A nanobody against Companilactobacillus thioredoxin

The surface this nanobody covers on Companilactobacillus thioredoxin takes in a strand, the C-terminal helix and neighboring loops, and it mixes aromatic and aliphatic side chains with exposed backbone. Every structure and outcome here is a computed prediction, and none comes from an assay.

The target sequence: MMNVLKNLTTENFSQKNETGINLLSFSKDWCAQCYTQQPILEQAAEKYRERIHFYQINADDNVDLIKKYNVLSAPSLVVEKDGRAVYDVAGFLDQEQLESIIAYYL

The starting nanobody: QVQLVESGGGLVQAGGSLRLSCAASGRTDSINAMGWFRQAPGKEREFVAAIDWKIGITYYADSVKGRFTISRDNAKNTVYLQMNSLKPEDTAVYYCAAEERSSYDVEDESGYDYWGQGTQVTVSS

Computed backbone of the complex, before any changes:
Amino acid sequence: MMNVLKNLTTENFSQKNETGINLLSFSKDWCAQCYTQQPILEQAAEKYRERIHFYQINADDNVDLIKKYNVLSAPSLVVEKDGRAVYDVAGFLDQEQLESIIAYYL
Amino acid sequence: QVQLVESGGGLVQAGGSLRLSCAASGRTDSINAMGWFRQAPGKEREFVAAIDWKIGITYYADSVKGRFTISRDNAKNTVYLQMNSLKPEDTAVYYCAAEERSSYDVEDESGYDYWGQGTQVTVSS
């Protein structure tokens, strides 16, 4: 399967989509809940790839981005609409919780 | 700035039900989530359930999934905890709490800024 989550870094941040809906997923290395979160995110990214841009950010490597989005822990999710953060949540999200967030913003 | 008032606690037989309420007042427009924690005698306080303010995403501790339901009444700024199939192990003081900052996991009590005084739930066998 093609990777539908794009790596977002401080260096390529200017290339981020600025229209429509983005989901930004923050993770860390050596993070058990991040590993559990990953397949749920990949399933959603595949299902919604025509409607939502999915990004993944390694919080250990991108300090400027965690500051910009005020992310304190991993995993975390930020929703953007037209380039503006409109929702954020810290902690693990199961499939139903993630789907509810997506449905709210579509 | 936010006051929380719990109600609905009491004594109930195992297998029974209770409904807890928590009414929020004051500057409630800053609330990101509301939840319930409980503390049994001799134990640390533990997470029970939470609901986020904007979308209504619900969160439950594994020990209460399928038995407890959290809900919110927007018109009354009130959250409810419907507790069904109660067990003696559910005996505890139940605290309502409110979180202003979304950067904390809703299961993490250190992220909650406002707390009620608690209401006792006692489940007899």

Residues are numbered sequentially along each chain, without an antibody numbering scheme. At the start, the binder's CDR2 loop lies across target Val86, Tyr87 and the helix from Gln97 to Tyr105, while CDR3 meets target Asn70, Leu72, Asp88 and Gly91. Each design makes one edit to the running best and is compared with it.

1. We begin in CDR3, with serine in place of the binder's Tyr104, whose ring rests on target Leu72. The edit is computed to be unfavorable. Serine only grazes target Ala90, and binder Ser102 stops packing against target Asp88. The short side chain probably cannot reach the leucine.

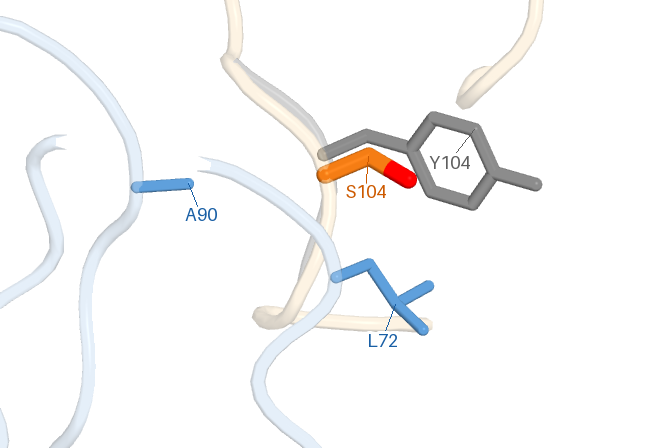
Serine in place of binder Tyr104, near target Leu72 and Ala90, with the old side chain gray, the new one orange and target residues blue. Dashes in these pictures mark polar contacts in a single prediction; the discussion ignores those that don't recur across predictions.

2. Nearby, we put phenylalanine in place of binder Ser102, which hydrogen-bonds to target Asp88 and sits against it. This is computed to be strongly unfavorable, and the binder can no longer be placed reliably. A plausible reason is that a large nonpolar ring crowds the carboxylate while offering it no hydrogen bond.

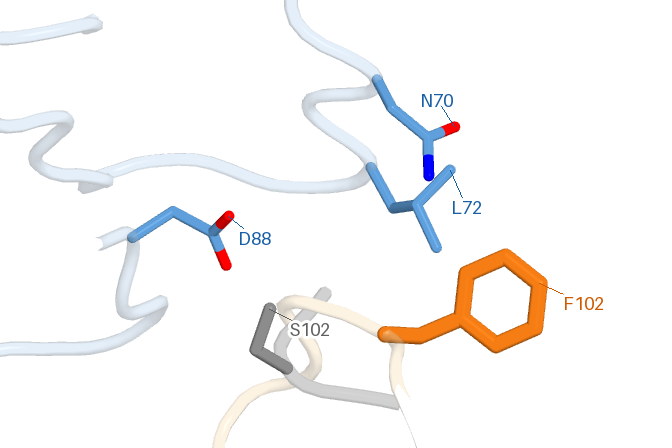
Phenylalanine in place of binder Ser102, with target Asn70, Leu72 and Asp88.

3. Over in CDR2, take tryptophan in place of binder Ile55, which nestles among target Tyr87, Ile101 and Tyr104. The change is computed to be very unfavorable. With no dependable model of the complex, we can only infer that the indole is too large for this hydrophobic patch.

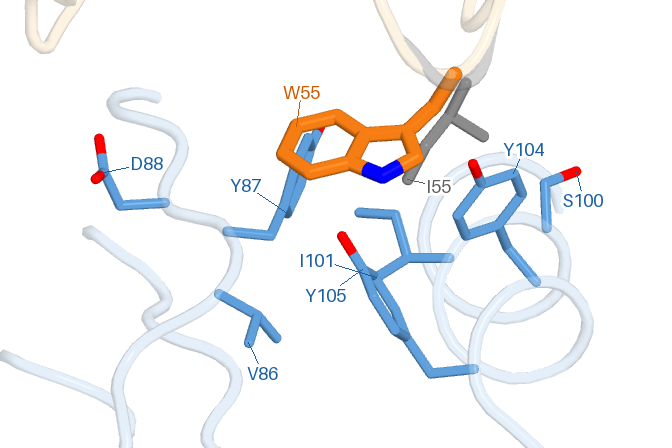
Tryptophan in place of binder Ile55, laid onto the earlier pose, with target Tyr87, Ile101, Tyr104 and Tyr105.

4. Now consider serine in place of binder Lys54. The lysine lies along target Tyr104 and hydrogen-bonds to target Tyr105 and the backbone of Val86. Serine is computed to be highly unfavorable, leaving the binding position uncertain. It presumably lacks the length to cover the ring and reach those polar partners.

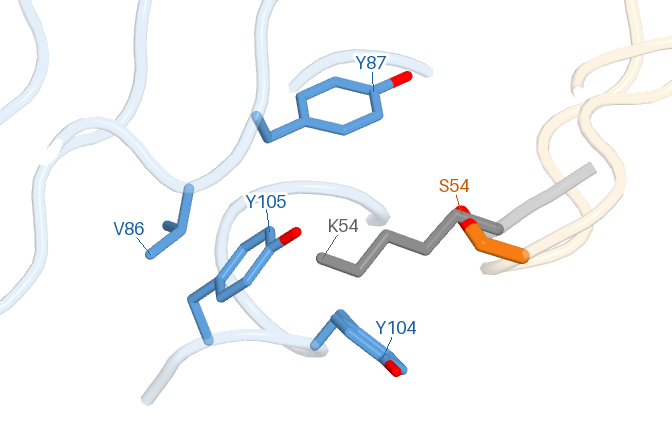
Serine in place of binder Lys54, with target Val86, Tyr87, Tyr104 and Tyr105.

5. This design has phenylalanine in place of binder Asp52, a CDR2 residue that hydrogen-bonds to target Tyr87. It is computed to be unfavorable by a wide margin, and no trustworthy arrangement emerges. Phenylalanine cannot make that bond and is much larger, so either difference could be responsible.

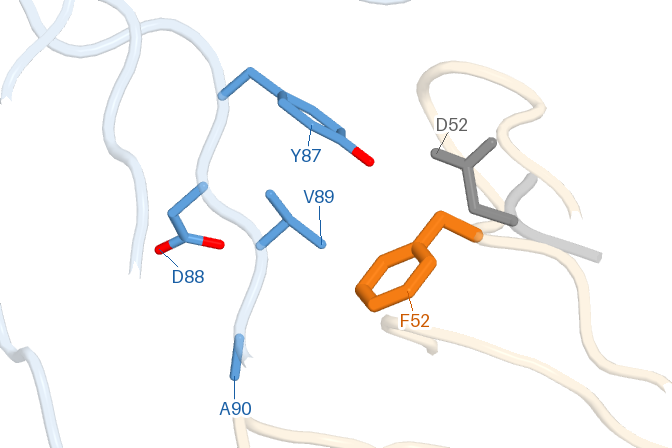
Phenylalanine in place of binder Asp52, with target Tyr87, Asp88, Val89 and Ala90.

6. We return to the ring resting on target Leu72, with glutamate in place of binder Tyr104. This is computed to be unfavorable. Glutamate just brushes target Ala90, although binder Ile55 gains contact with target Tyr105. As with serine, leaving the leucine uncovered may be the cost.

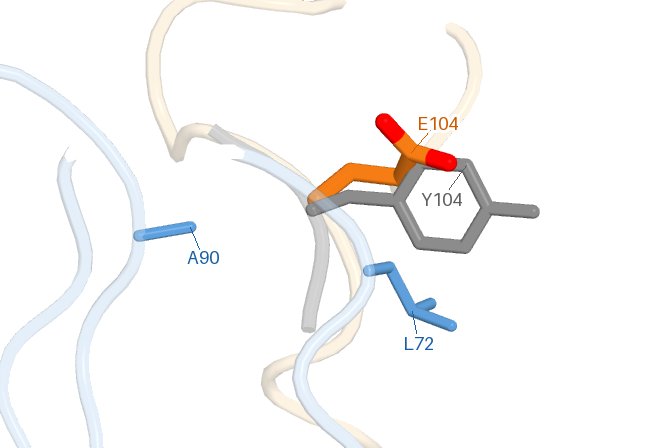
Glutamate in place of binder Tyr104, with target Leu72 and Ala90.

7. Next comes glycine in place of binder Ser103, which touches target Leu72 and hydrogen-bonds to both the side chain and backbone of target Asn70. The edit is computed to be favorable, and Gly103 is carried forward in the new running best. Its backbone now hydrogen-bonds to target Asp88. Binder Ile55 gains contact with target Tyr105, while binder Lys54 and Ser102 lose their packing against target Tyr104 and Asp88, respectively. Glycine's small size and backbone freedom may let the loop settle more comfortably.

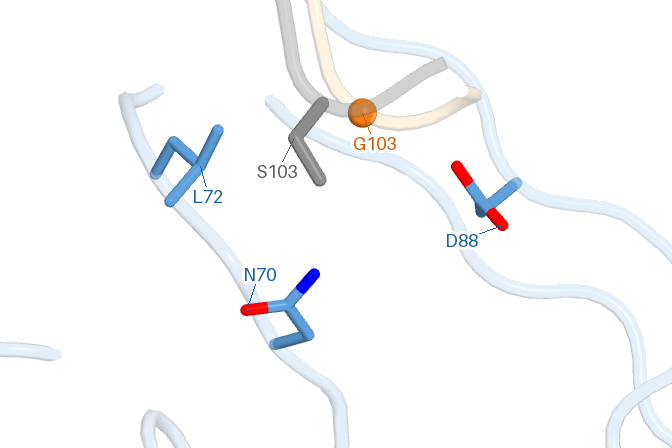
Glycine in place of binder Ser103, with target Asn70, Leu72 and Asp88.

8. Here we have tyrosine in place of binder Asp52, the hydrogen-bond partner of target Tyr87. The result is computed to be strongly unfavorable, with no credible docking. A hydroxyl on the ring does not help, which suggests that the site needs a compact side chain, a carboxylate, or both.

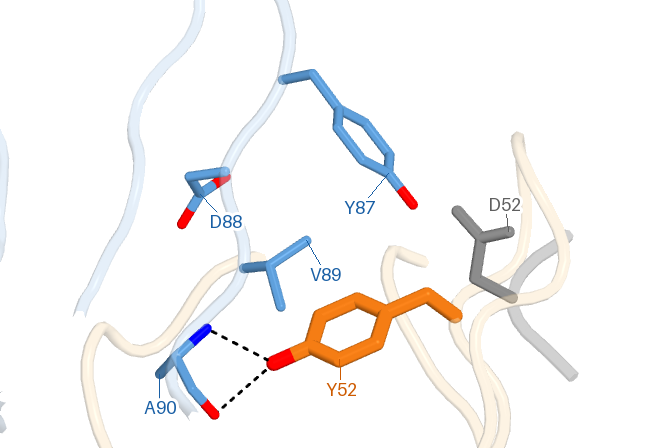
Tyrosine in place of binder Asp52, with target Tyr87, Asp88, Val89 and Ala90.

9. Consider valine in place of binder Ile55, which now touches target Tyr87, Ile101, Tyr104 and Tyr105. The edit is computed to be about neutral, so isoleucine stays. Valine keeps these partners except Tyr105. Binder Asp52 and Lys54 pick up packing against target Tyr87, Lys54 regains target Tyr104, and binder Ile57 loses target Ser100. The patch seems to accept either compact, branched side chain.

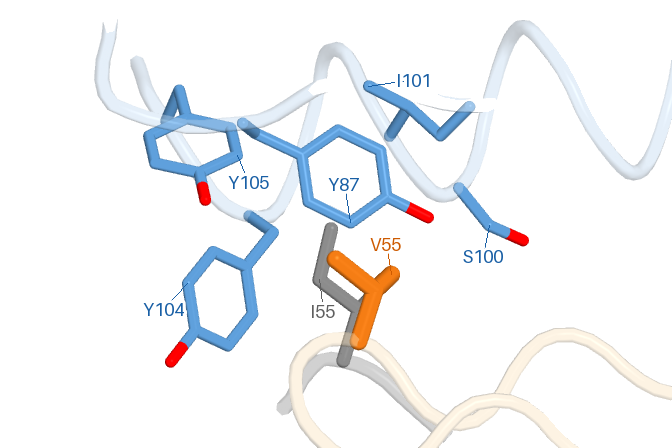
Valine in place of binder Ile55, with target Tyr87, Ile101, Tyr104 and Tyr105.

10. With Gly103 present, we revisit serine in place of binder Tyr104, whose ring still lies on target Leu72. Again it is computed to be unfavorable. Serine only skims target Ala90, though binder Lys54 recovers contact with target Tyr104. The more flexible loop apparently does not make up for the shorter reach.

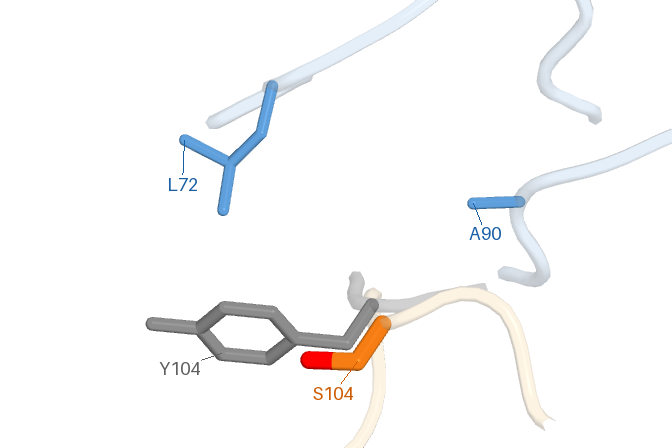
Serine in place of binder Tyr104, with target Leu72 and Ala90.

11. Now take phenylalanine in place of binder Gly103, whose backbone hydrogen-bonds to target Asp88. This design is computed to be unfavorable. Yet the bond survives, and the new residue presses against target Asn70, Val71, Leu72, Ser76, Val78 and Asp88. The contacts do not explain the loss, though fitting a ring here may strain the loop.

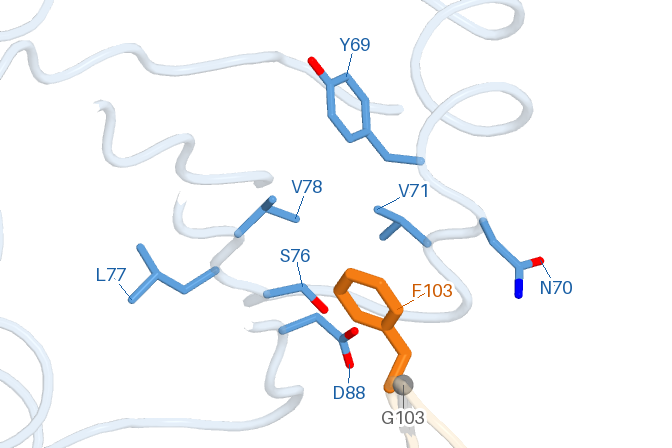
Phenylalanine in place of binder Gly103, with target Asn70, Val71, Ser76, Val78 and Asp88.

12. In CDR2, we put leucine in place of binder Tyr59, which lies against Gln97 of the target helix. The edit is computed to be very unfavorable, and the binder's placement becomes unreliable. A flat aromatic face may suit the glutamine better than a branched chain, or it may support the binder's own loop.

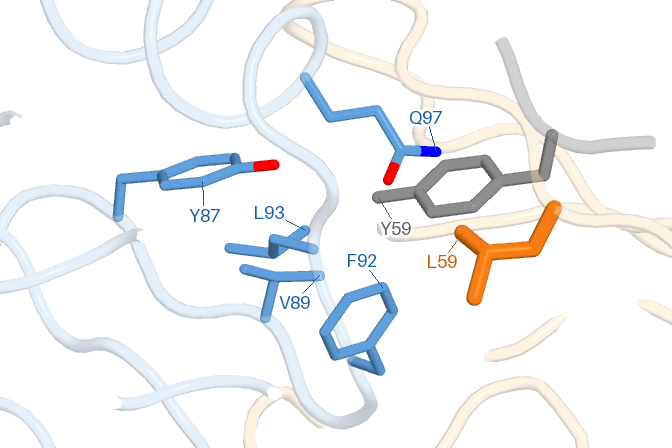
Leucine in place of binder Tyr59, with target Tyr87, Val89, Leu93 and Gln97.

13. This design has glutamate in place of binder Asp105, a CDR3 residue now in only faint contact with target Ala90 and Gly91. It is computed to be favorable, so Glu105 joins Gly103 in the running best. Glutamate settles against both residues, probably because the extra methylene adds reach at the same charge. The backbone bond from binder Gly103 to target Asp88 disappears, so that bond seems dispensable.

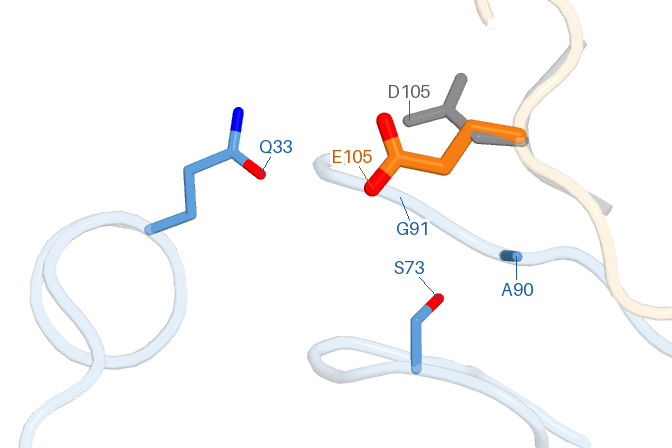
Glutamate in place of binder Asp105, with target Gln33, Ser73, Ala90 and Gly91.

14. Next is tryptophan in place of binder Asp52, which both hydrogen-bonds to target Tyr87 and leans on it. This is computed to be highly unfavorable, and the complex cannot be modelled with confidence. Like the other rings, tryptophan removes the carboxylate and adds bulk, and we cannot separate the two effects.

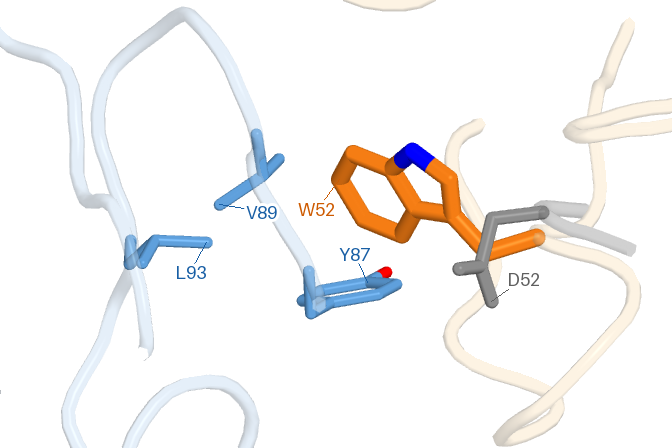
Tryptophan in place of binder Asp52, with target Tyr87, Val89 and Leu93.

15. We turn to isoleucine in place of binder Lys54, which at this stage hydrogen-bonds to the backbone of target Val86. The change is computed to be unfavorable. The binder shifts, bringing isoleucine against target Tyr87, Ile101, Tyr104 and Tyr105. The backbones of binder Asp29 and Ile31 now hydrogen-bond to target Tyr104, and binder Asn32 bonds to the Val86 backbone. Meanwhile binder Ile55 loses target Tyr87 and Tyr104, and binder Ile57 loses target Gln97. Together with the serine result, this suggests that lysine's long reach and polar tip hold CDR2 in position.

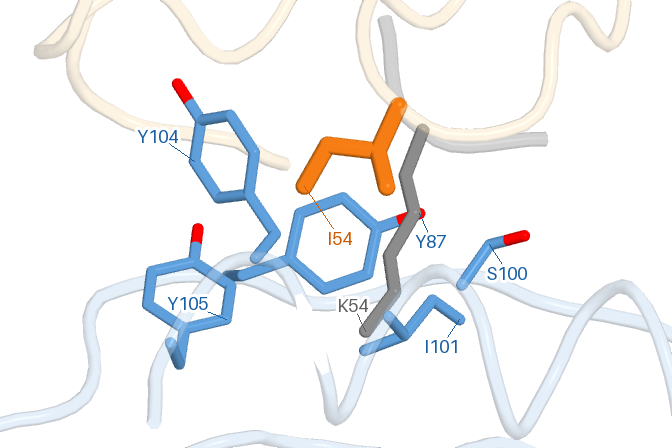
Isoleucine in place of binder Lys54, the old binder laid onto the new pose, with target Tyr87, Ile101, Tyr104 and Tyr105.

16. Back in CDR3, take arginine in place of binder Tyr104, the ring on target Leu72. This edit is computed to be favorable, and Arg104 enters the running best. Arginine touches target Leu72 and Ala90 only lightly, so the contacts do not account for the gain. Unlike serine and glutamate, it still reaches the leucine, and its positive charge may suit a spot beside binder Glu105 and near target Asp88.

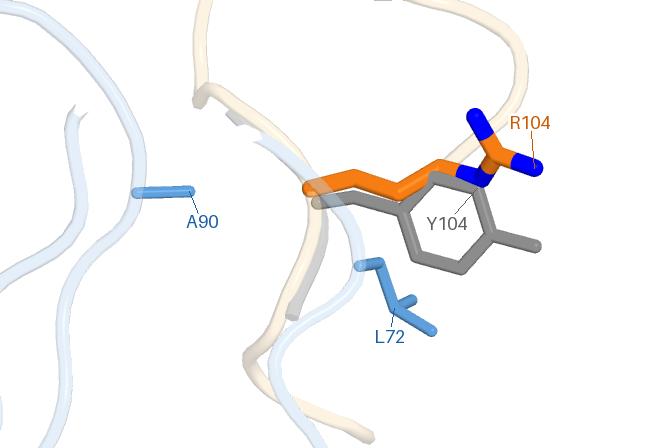
Arginine in place of binder Tyr104, with target Leu72 and Ala90.

17. Next door, we put lysine in place of binder Gly103, which now just brushes target Leu72, Ser73, Asp88 and Ala90. Lysine is computed to be unfavorable. It lies against target Asn70, Leu72 and Asp88 and forms a salt bridge with that aspartate, but binder Ser102 loses its own hydrogen bond there. Since glycine also outperforms serine and phenylalanine, room or flexibility probably matters more here than added contacts.

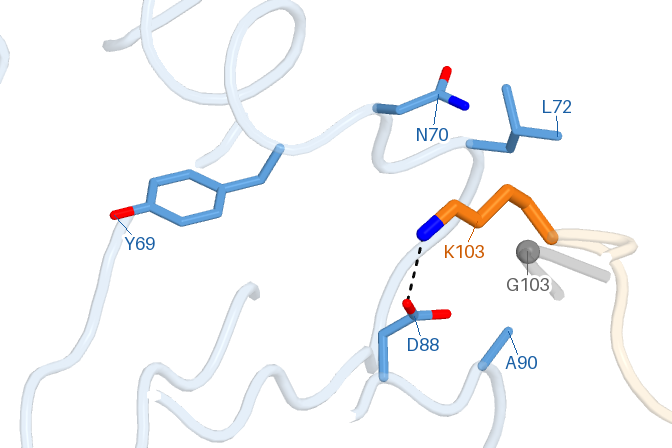
Lysine in place of binder Gly103, with target Asn70, Leu72 and Asp88.

18. With CDR3 altered, we revisit tyrosine in place of binder Asp52, still hydrogen-bonded to target Tyr87. Once more it is computed to be strongly unfavorable, with no reliable placement. The problem is likely local to CDR2, since the CDR3 edits do not relieve it.

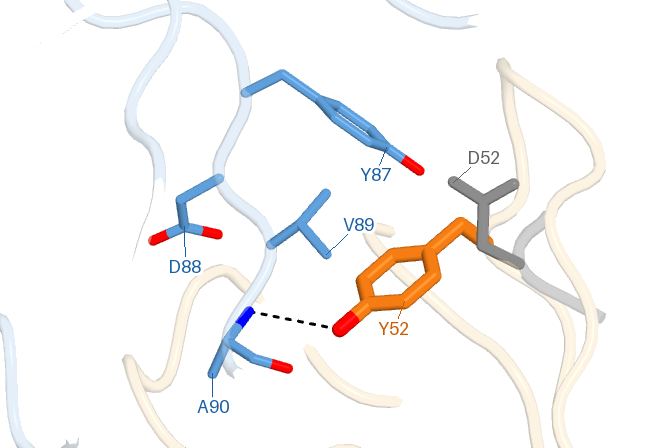
Tyrosine in place of binder Asp52, with target Tyr87, Asp88, Val89 and Ala90.

The best overall is design 16, carrying Gly103, Arg104 and Glu105. It is computed to be far more favorable than the start, and its interface is predicted with confidence.

Its sequence: QVQLVESGGGLVQAGGSLRLSCAASGRTDSINAMGWFRQAPGKEREFVAAIDWKIGITYYADSVKGRFTISRDNAKNTVYLQMNSLKPEDTAVYYCAAEERSGREVEDESGYDYWGQGTQVTVSS

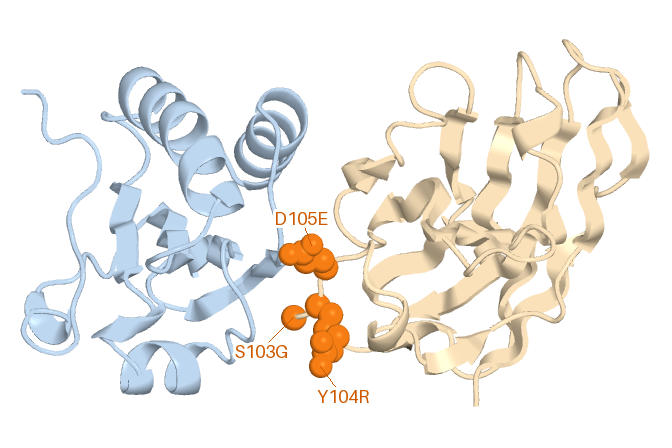
The whole final complex, target pale blue and binder pale orange, with the side chains that differ from the start as orange spheres.

So what does this target want? The predictions favor keeping CDR2 as the anchor. Binder Asp52 offers a compact hydrogen-bond partner to target Tyr87, and binder Lys54 stretches along target Tyr104 to bond with Tyr105 and the Val86 backbone. Binder position 55 suits isoleucine or valine against target Tyr87, Ile101 and Tyr104, and position 59 prefers tyrosine to leucine against target Gln97. Binder Ile57 and the Thr58 backbone also hold the helix, though neither is varied here.

In CDR3, the predictions favor a small hydrogen-bonding serine at 102 for target Asp88, glycine at 103, a long, positively charged arginine at 104, and glutamate at 105 to reach target Ala90 and Gly91. They disfavor aromatic bulk at binder positions 52, 55, 102 and 103, serine or isoleucine at 54, lysine at 103, and serine or glutamate at 104, even where such edits bring new contacts.